User: A tryptophan set among other aromatic residues marks this site on the NYN domain-containing protein from Hyphomicrobiales.

The target: MSDVINAVGLPAAHGGLGAAVSLRAAVYIDGFNLYHAVDNLGVPHLKWVNYDALSKRIIRRDETLVRVVWCTAVNTKNVAKMLRWREFRKAQLSVGVVCAEGHFVEEPRRCHDGHDYLHPTEKAGDVNLAIHLISDAHMDRFDVAYLVTADSDQVATAKMFRERFHDKQIISVAPPGRSHSKEILPHVHDTRSIEQATIEACQFEGAVIIVNGERVAKRPPQYAPPEPAAVQISN

The starting 83-residue minibinder: SDLYDDDDRRSSANRRENRRDTREFLEGAFALFERSGTNRPAEYAVELFLNGRDPGLTLGERMRRIIREAAAQDALDRRRGLH

Modelled complex:
């Protein structure tokens, strides 16, 4: 096509260069796996992670984050743990993270000696993650999925994804200090690794999270960052 | 752990069974998509799974029941003209 110039010598209007449509990225977090990887760094205050901020650091620079699903389950009789988990959940919800909660069921098991007993089995961590990721892909909610886990639990998910969604990408994301699952790697398009510095940059700020003037979550004291060794000046 | 009990992730054999059952569930949900020409029956199955509880059922038993229920609801909805 030859050049078309209007009467004043200006090119016809066009879309901005570099304004290509961004790929939509969704992040699926194995909550237990990520939490324990951060815990193993040995720095207690790092566990107060903003999963939305973390996800924005994980995805490619030219992608738009459209969904973060945090898959988790809690089955504890410890009231203090339950309350801490509820604050953590409220913090994540406040930044738009979808909390996909599992539950525990008691399933019959048979011992070597042949007697039956009931065993608490976490049903939903790996199952809820798989169902959210694959269902979201089918509903065309993203172009690129980021799967945050070092565990091989999601091998079947990645295989099914590759078989059914040829127009989409799935990327393995290793939590800090962890390697990618070698079983998952043949079934993903790319890999990313979360570094401790990224976790350090992705904390919820302050002891209280406020949205629209309303207190929505409070950081448990054990996650408070150390105060700087700043000089305290008496007035 | 400050958030999780130590026994939250116990059994490799249980995880392998979960993966097999999860694949069967998702294949059932996709068959609902393909059969119905709409996402509504599969969305309903996912919603039933994520929001429901069935004490005393194995994961696979629950998943298969949910797929049957979603298929039945779709058939009922088609007779009522809701699709």
């Amino acid at each position: 096509m030859s050049d078309v110039i209007n009467a004043v010598g200006l090119p016809a209007a066009h879309g901005g260069l570099g304004a290509a449509v961004s790929l939509r990225a969704a992040v699926y977090i194995d909550g237990f796996n990520l939490y324990h990887a951060v815990d193993n760094l040995g720095v207690p205050h790092l566990k107060w992670v903003n999963y939305d901020a973390l996800s924005k650091r994980i995805i490619r620079r030219d992608e738009t984050l459209v969904r973060v699903v945090w898959c988790t389950a809690v089955n504890t009789k410890n009231v203090a743990k339950m309350l801490r988990w509820r604050e953590f959940r409220k913090a994540q919800l406040s930044v738009g993270v979808v909390c996909a909660e599992g539950h525990f069921v008691e399933e019959p098991r048979r011992c070597h000696d042949g007697h039956d007993y009931l065993h608490p089995t976490e049903k939903a961590g790996d199952v809820n993650l798989a169902i959210h990721l694959i269902s979201d892909a089918h509903m065309d909610r993203f172009d690129v999925a980021y799967l945050v886990t070092a565990d091989s639990d999601q091998v079947a998910t990645a295989k099914m994804f590759r078989e059914r969604f040829h127009d989409k990408q799935i990327i393995s994301v290793a939590p800090p200090g962890r390697s990618h699952s070698k079983e998952i790697l043949p079934h993903v398009h790319d890999t990313r690794s979360i570094e401790q510095a990224t976790i350090e940059a992705c904390q919820f700020e302050g002891a209280v999270i406020i949205v629209n003037g309303e207190r929505v979550a409070k950081r448990p004291p054990q996650y408070a960052p150390p105060e700087p060794a700043a000089v305290q000046i008496s007035n | 752990s400050d958030l999780y009990d130590d026994d939250d992730r116990r059994s490799s054999a249980n995880r392998r069974e979960n993966r097999r059952d999860t694949r069967e569930f998702l294949e059932g949900a996709f068959a609902l998509f393909e059969r119905s020409g709409t996402n509504r029956p599969a969305e309903y199955a996912v919603e039933l799974f994520l929001n429901g509880r069935d004490p005393g059922l194995t994961l696979g038993e629950r998943m298969r029941r949910i797929i049957r229920e979603a298929a039945a609801q779709d058939a009922l909805d088609r007779r009522r003209g809701l699709h």

How do they meet?

Model: Binder L3, in the opening loop, lies against that tryptophan, W85, while the binder's helices cover target V127, I131, H138 and M160. All structures and binding effects here are computed, not measured. Each mutant is compared with its parent, the best design so far.

User: True or false: the binder's F49W mutant and the parent bind about equally?

Model: True, as predicted, so the parent stays. In helix 2, either ring contacts target V127 and I131. Tryptophan adds a hydrogen bond to target N128 without evident benefit.

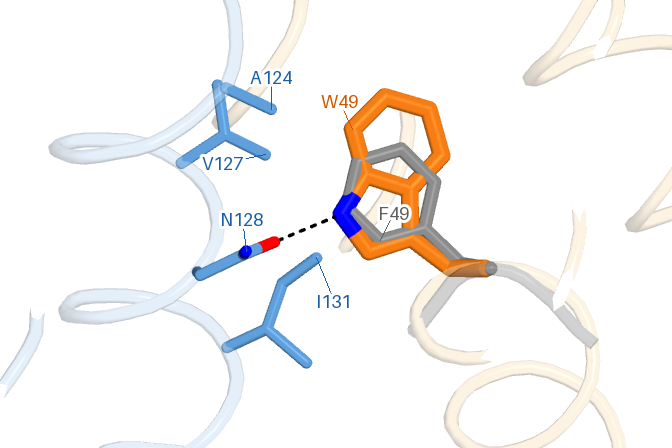
F49W, with the old side chain gray, the new one orange, and target V127, N128 and I131 blue. Here and below, any dashes link polar atoms that lie close in one sampled model; the discussion ignores those that don't recur across predictions.

User: Would R19M strengthen the grip?

Model: Yes, predicted binding strengthens, and this becomes the parent. Helix 1 trades arginine's salt bridge with target D153 for methionine packing against target D126. Binder T22 and V46 gain contacts with target I131 and S135, respectively, so the uncharged chain may help the helices settle.

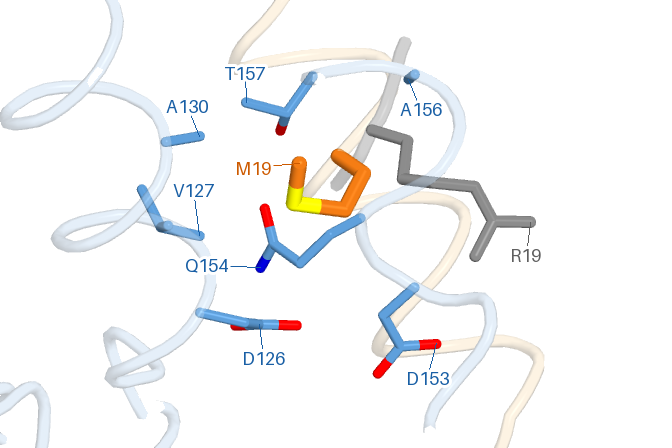
R19M among target D126, D153 and A156.

User: Judge E27D: does binding drop?

Model: No, it is predicted to hold steady, and the parent stays. This helix 1 glutamate only grazes target M160; aspartate brushes M160 and R164, so little seems at stake.

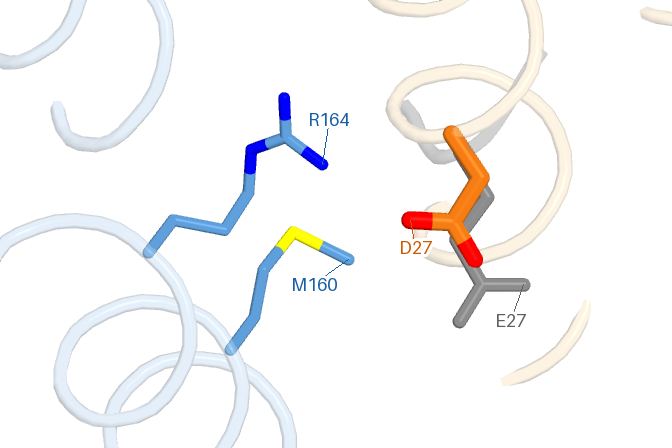
E27D beside target M160 and R164.

User: Is F49E predicted to improve on the parent?

Model: No, it is a large step backward. Phenylalanine rests against target K123, V127 and I131, whereas glutamate keeps only I131. A charge probably suits this greasy patch poorly, while either aromatic ring covers it.

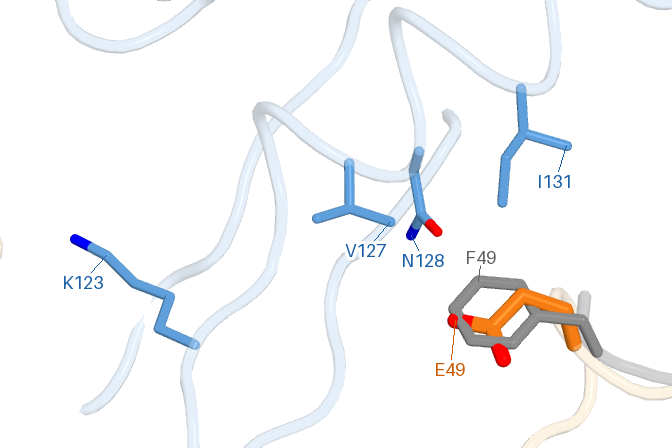
F49E with target K123, V127 and I131.

User: N39G binds about as well as the parent. True or false?

Model: False; predicted binding is worse. Glycine removes helix 2's hydrogen bond to target H138, and its flexibility may also loosen the helix.

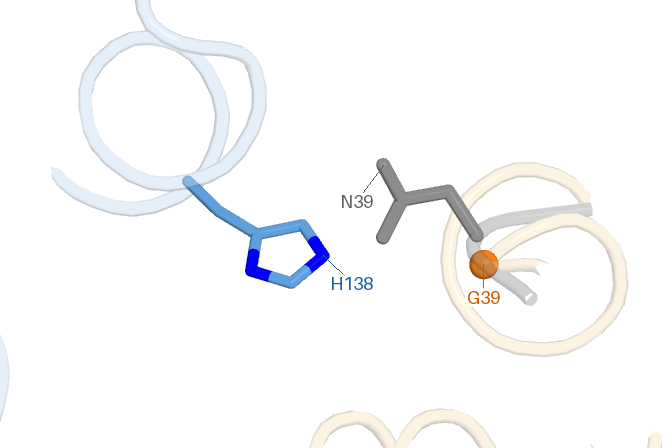
N39G next to target H138.

User: Would F33A tighten the hold?

Model: Yes, greatly in the predictions, making it the new parent. The helix 1 phenylalanine leans on target H138, which alanine scarcely reaches. Meanwhile binder R10 gains a salt bridge with target E122, and binder R62 is no longer near the similarly charged target K123. Removing bulk may permit a better fit.

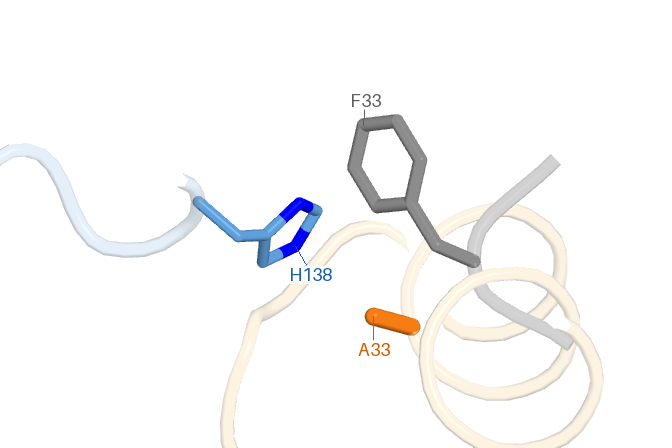
F33A alongside target H138.

User: Judge V46S with T58L: does binding drop?

Model: Yes, predicted binding drops sharply, and the mutant cannot be placed reliably. In the parent, V46 in helix 2 meets target I131 and S135, while loop residue T58 has no lasting target contact. Polar serine may spoil that packing, but neither substitution is tested alone.

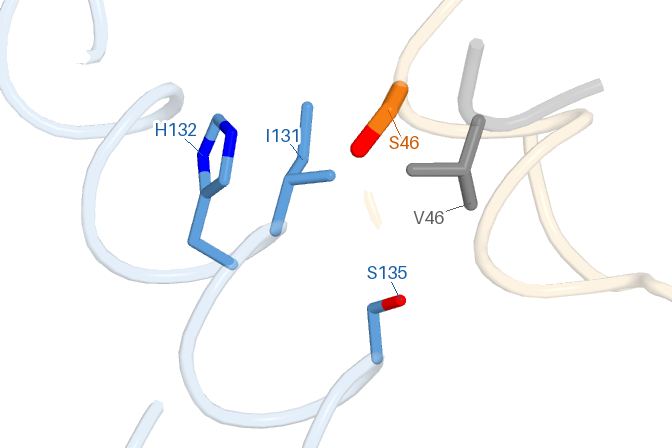
V46S with target I131, H132 and S135.

User: Is L3M with N18D a predicted improvement?

Model: No, roughly equal, so neither is kept. Methionine preserves leucine's contacts with target Y35, R84, W85 and F88 and adds Y223, suggesting that either hydrophobic chain fits. In helix 1, asparagine skims target K123 and V127, and aspartate only V127.

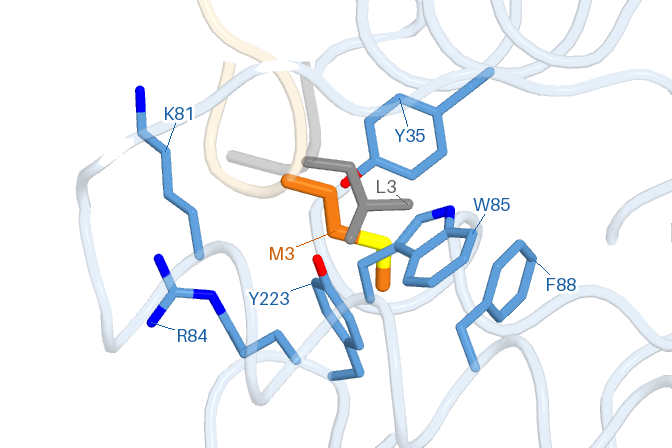
L3M amid target Y35, W85, F88 and Y223.

User: True or false: R62H and the parent bind about equally?

Model: False; it is predicted to bind far worse, with no dependable bound arrangement. R62, in helix 3, has no steady target contact in the parent, so the contacts do not explain this.

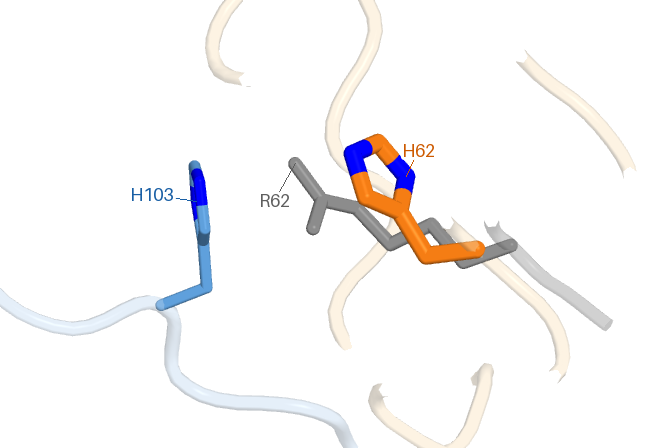
R62H, laid onto the parent's pose, with target H103.

User: Would R23P with R62E strengthen the grip?

Model: No, the predicted grip weakens greatly, and the binder's placement is uncertain. Binder R23 lies against target M160 and forms a salt bridge with E163. Proline cannot make that bridge and may distort helix 1. However, position 62 also reverses charge and is already sensitive to histidine, so either substitution could be responsible.

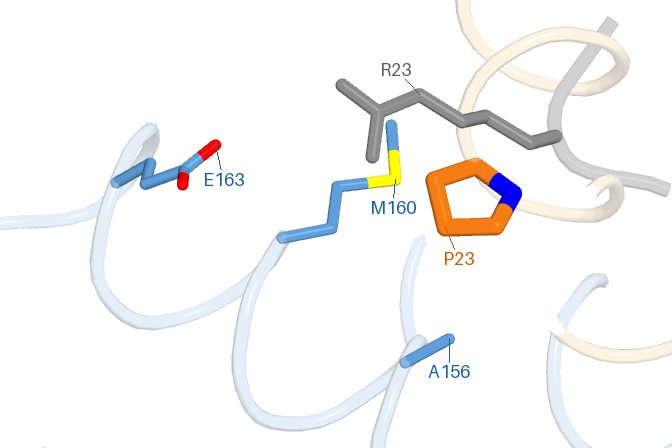
R23P with target A156, M160 and E163.

User: Judge N14E with A42F: does binding fall?

Model: No, predicted binding climbs, and both enter the parent. Position 14 in helix 1 makes no consistent target contact either way. In helix 2, alanine just brushes target M139, whereas phenylalanine settles against S135 and H138. Binder D8, F30 and N39 also gain packing. The ring is a plausible cause, though its effect is not isolated.

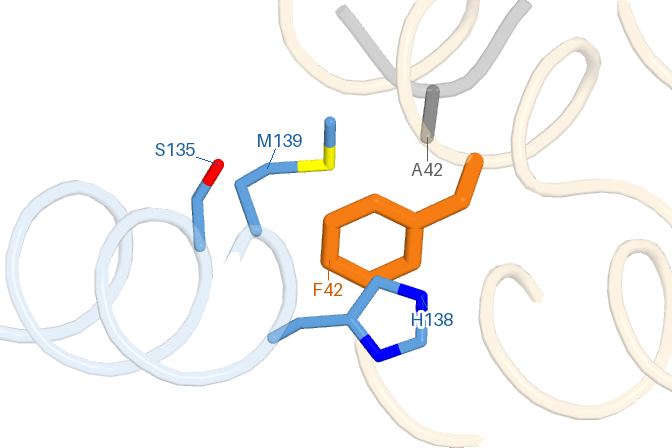
A42F beside target S135, H138 and M139.

User: Is E43L expected to beat the parent?

Model: No, they are roughly equal, and E43 stays. Both side chains reach from helix 2 to target M139, so the charge appears dispensable.

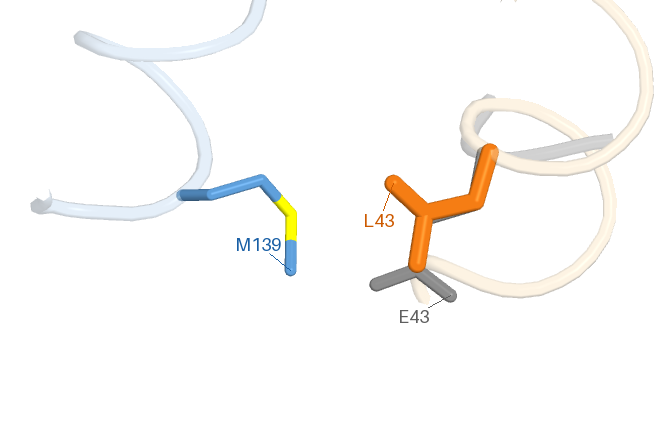
E43L next to target M139.

User: G52D binds about like the parent. True or false?

Model: True in the predictions, leaving the parent unchanged. The loop glycine's faint contact with target K123 disappears, as does binder L50's packing against target I131, at no apparent cost.

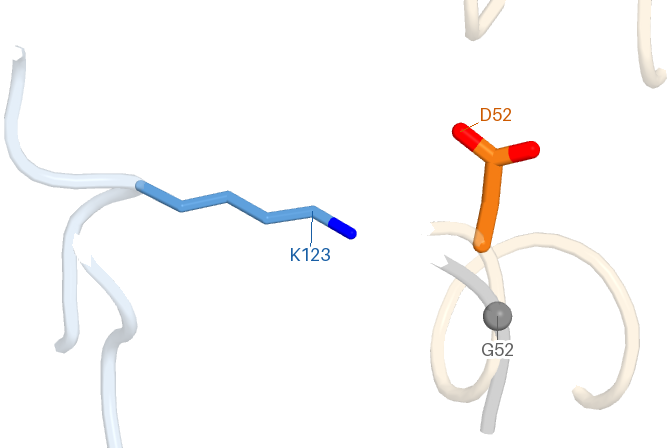
G52D with target K123.

User: Would D8M strengthen binding?

Model: No, predicted binding stays roughly level, so D8 remains. In the opening loop, methionine keeps the contact with target F104 and adds F32 and a backbone hydrogen bond to E122. Binder Y4 exchanges target V74 for G31. Added contacts need not bring a gain.

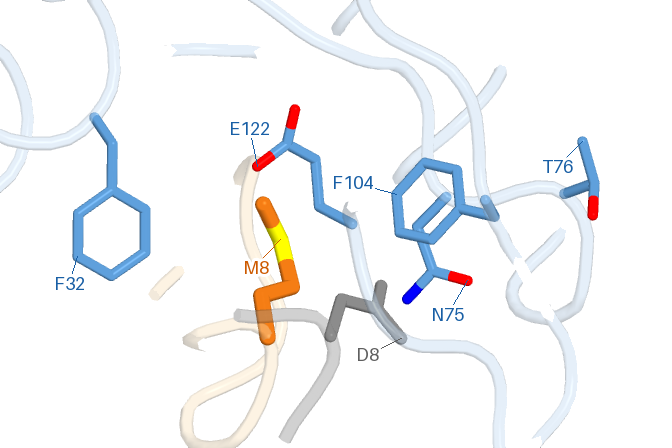
D8M among target F32, F104 and E122.

User: Judge S1F: does binding drop?

Model: No, it is computed to hold steady, and the parent stays. At the binder's tip, serine's backbone hydrogen bond to target K81 gives way to bonds with R84 and Y223, plus packing against Q222. Binder D2 loses hydrogen bonds to target Y35 and Y223 and nears the negative target D39, perhaps offsetting the gains.

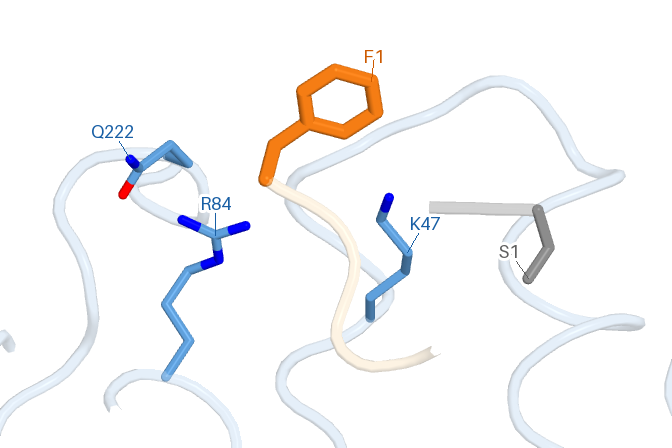
S1F, with the parent laid onto the new pose, near target K47, R84 and Q222.

User: Which design ranks best overall?

Model: The one carrying R19M, F33A, N14E and A42F, predicted to bind far better than the start through a confidently modelled interface.

Its sequence: SDLYDDDDRRSSAERRENMRDTREFLEGAFALAERSGTNRPFEYAVELFLNGRDPGLTLGERMRRIIREAAAQDALDRRRGLH

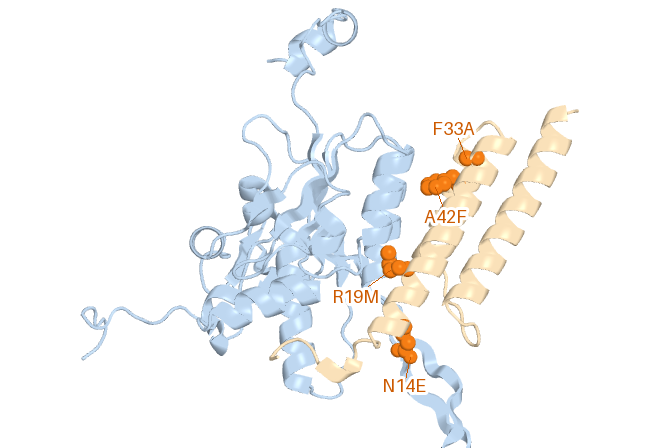
The final complex, with the target pale blue, the binder pale orange and side chains differing from the start as orange spheres.

User: What does this target want from a binder?

Model: The predictions favor hydrophobic coverage edged by polar bonds. In the opening loop, binder L3 and Y4 meet the target's aromatic residues, while D2 and D5 pair with target K47 and K81. Along the helices, binder F25, L26, F30, V46 and L50 cover the target surface from I131 to H138, though most of these are never varied.

The favored binder has methionine at 19, an aromatic ring at 49 and, around target H138, small alanine at 33, hydrogen-bonding asparagine at 39 and phenylalanine at 42, the last tested only alongside E14. The predictions argue against glutamate at 49, glycine at 39, replacing R62, and the pairs V46S with T58L and R23P with R62E.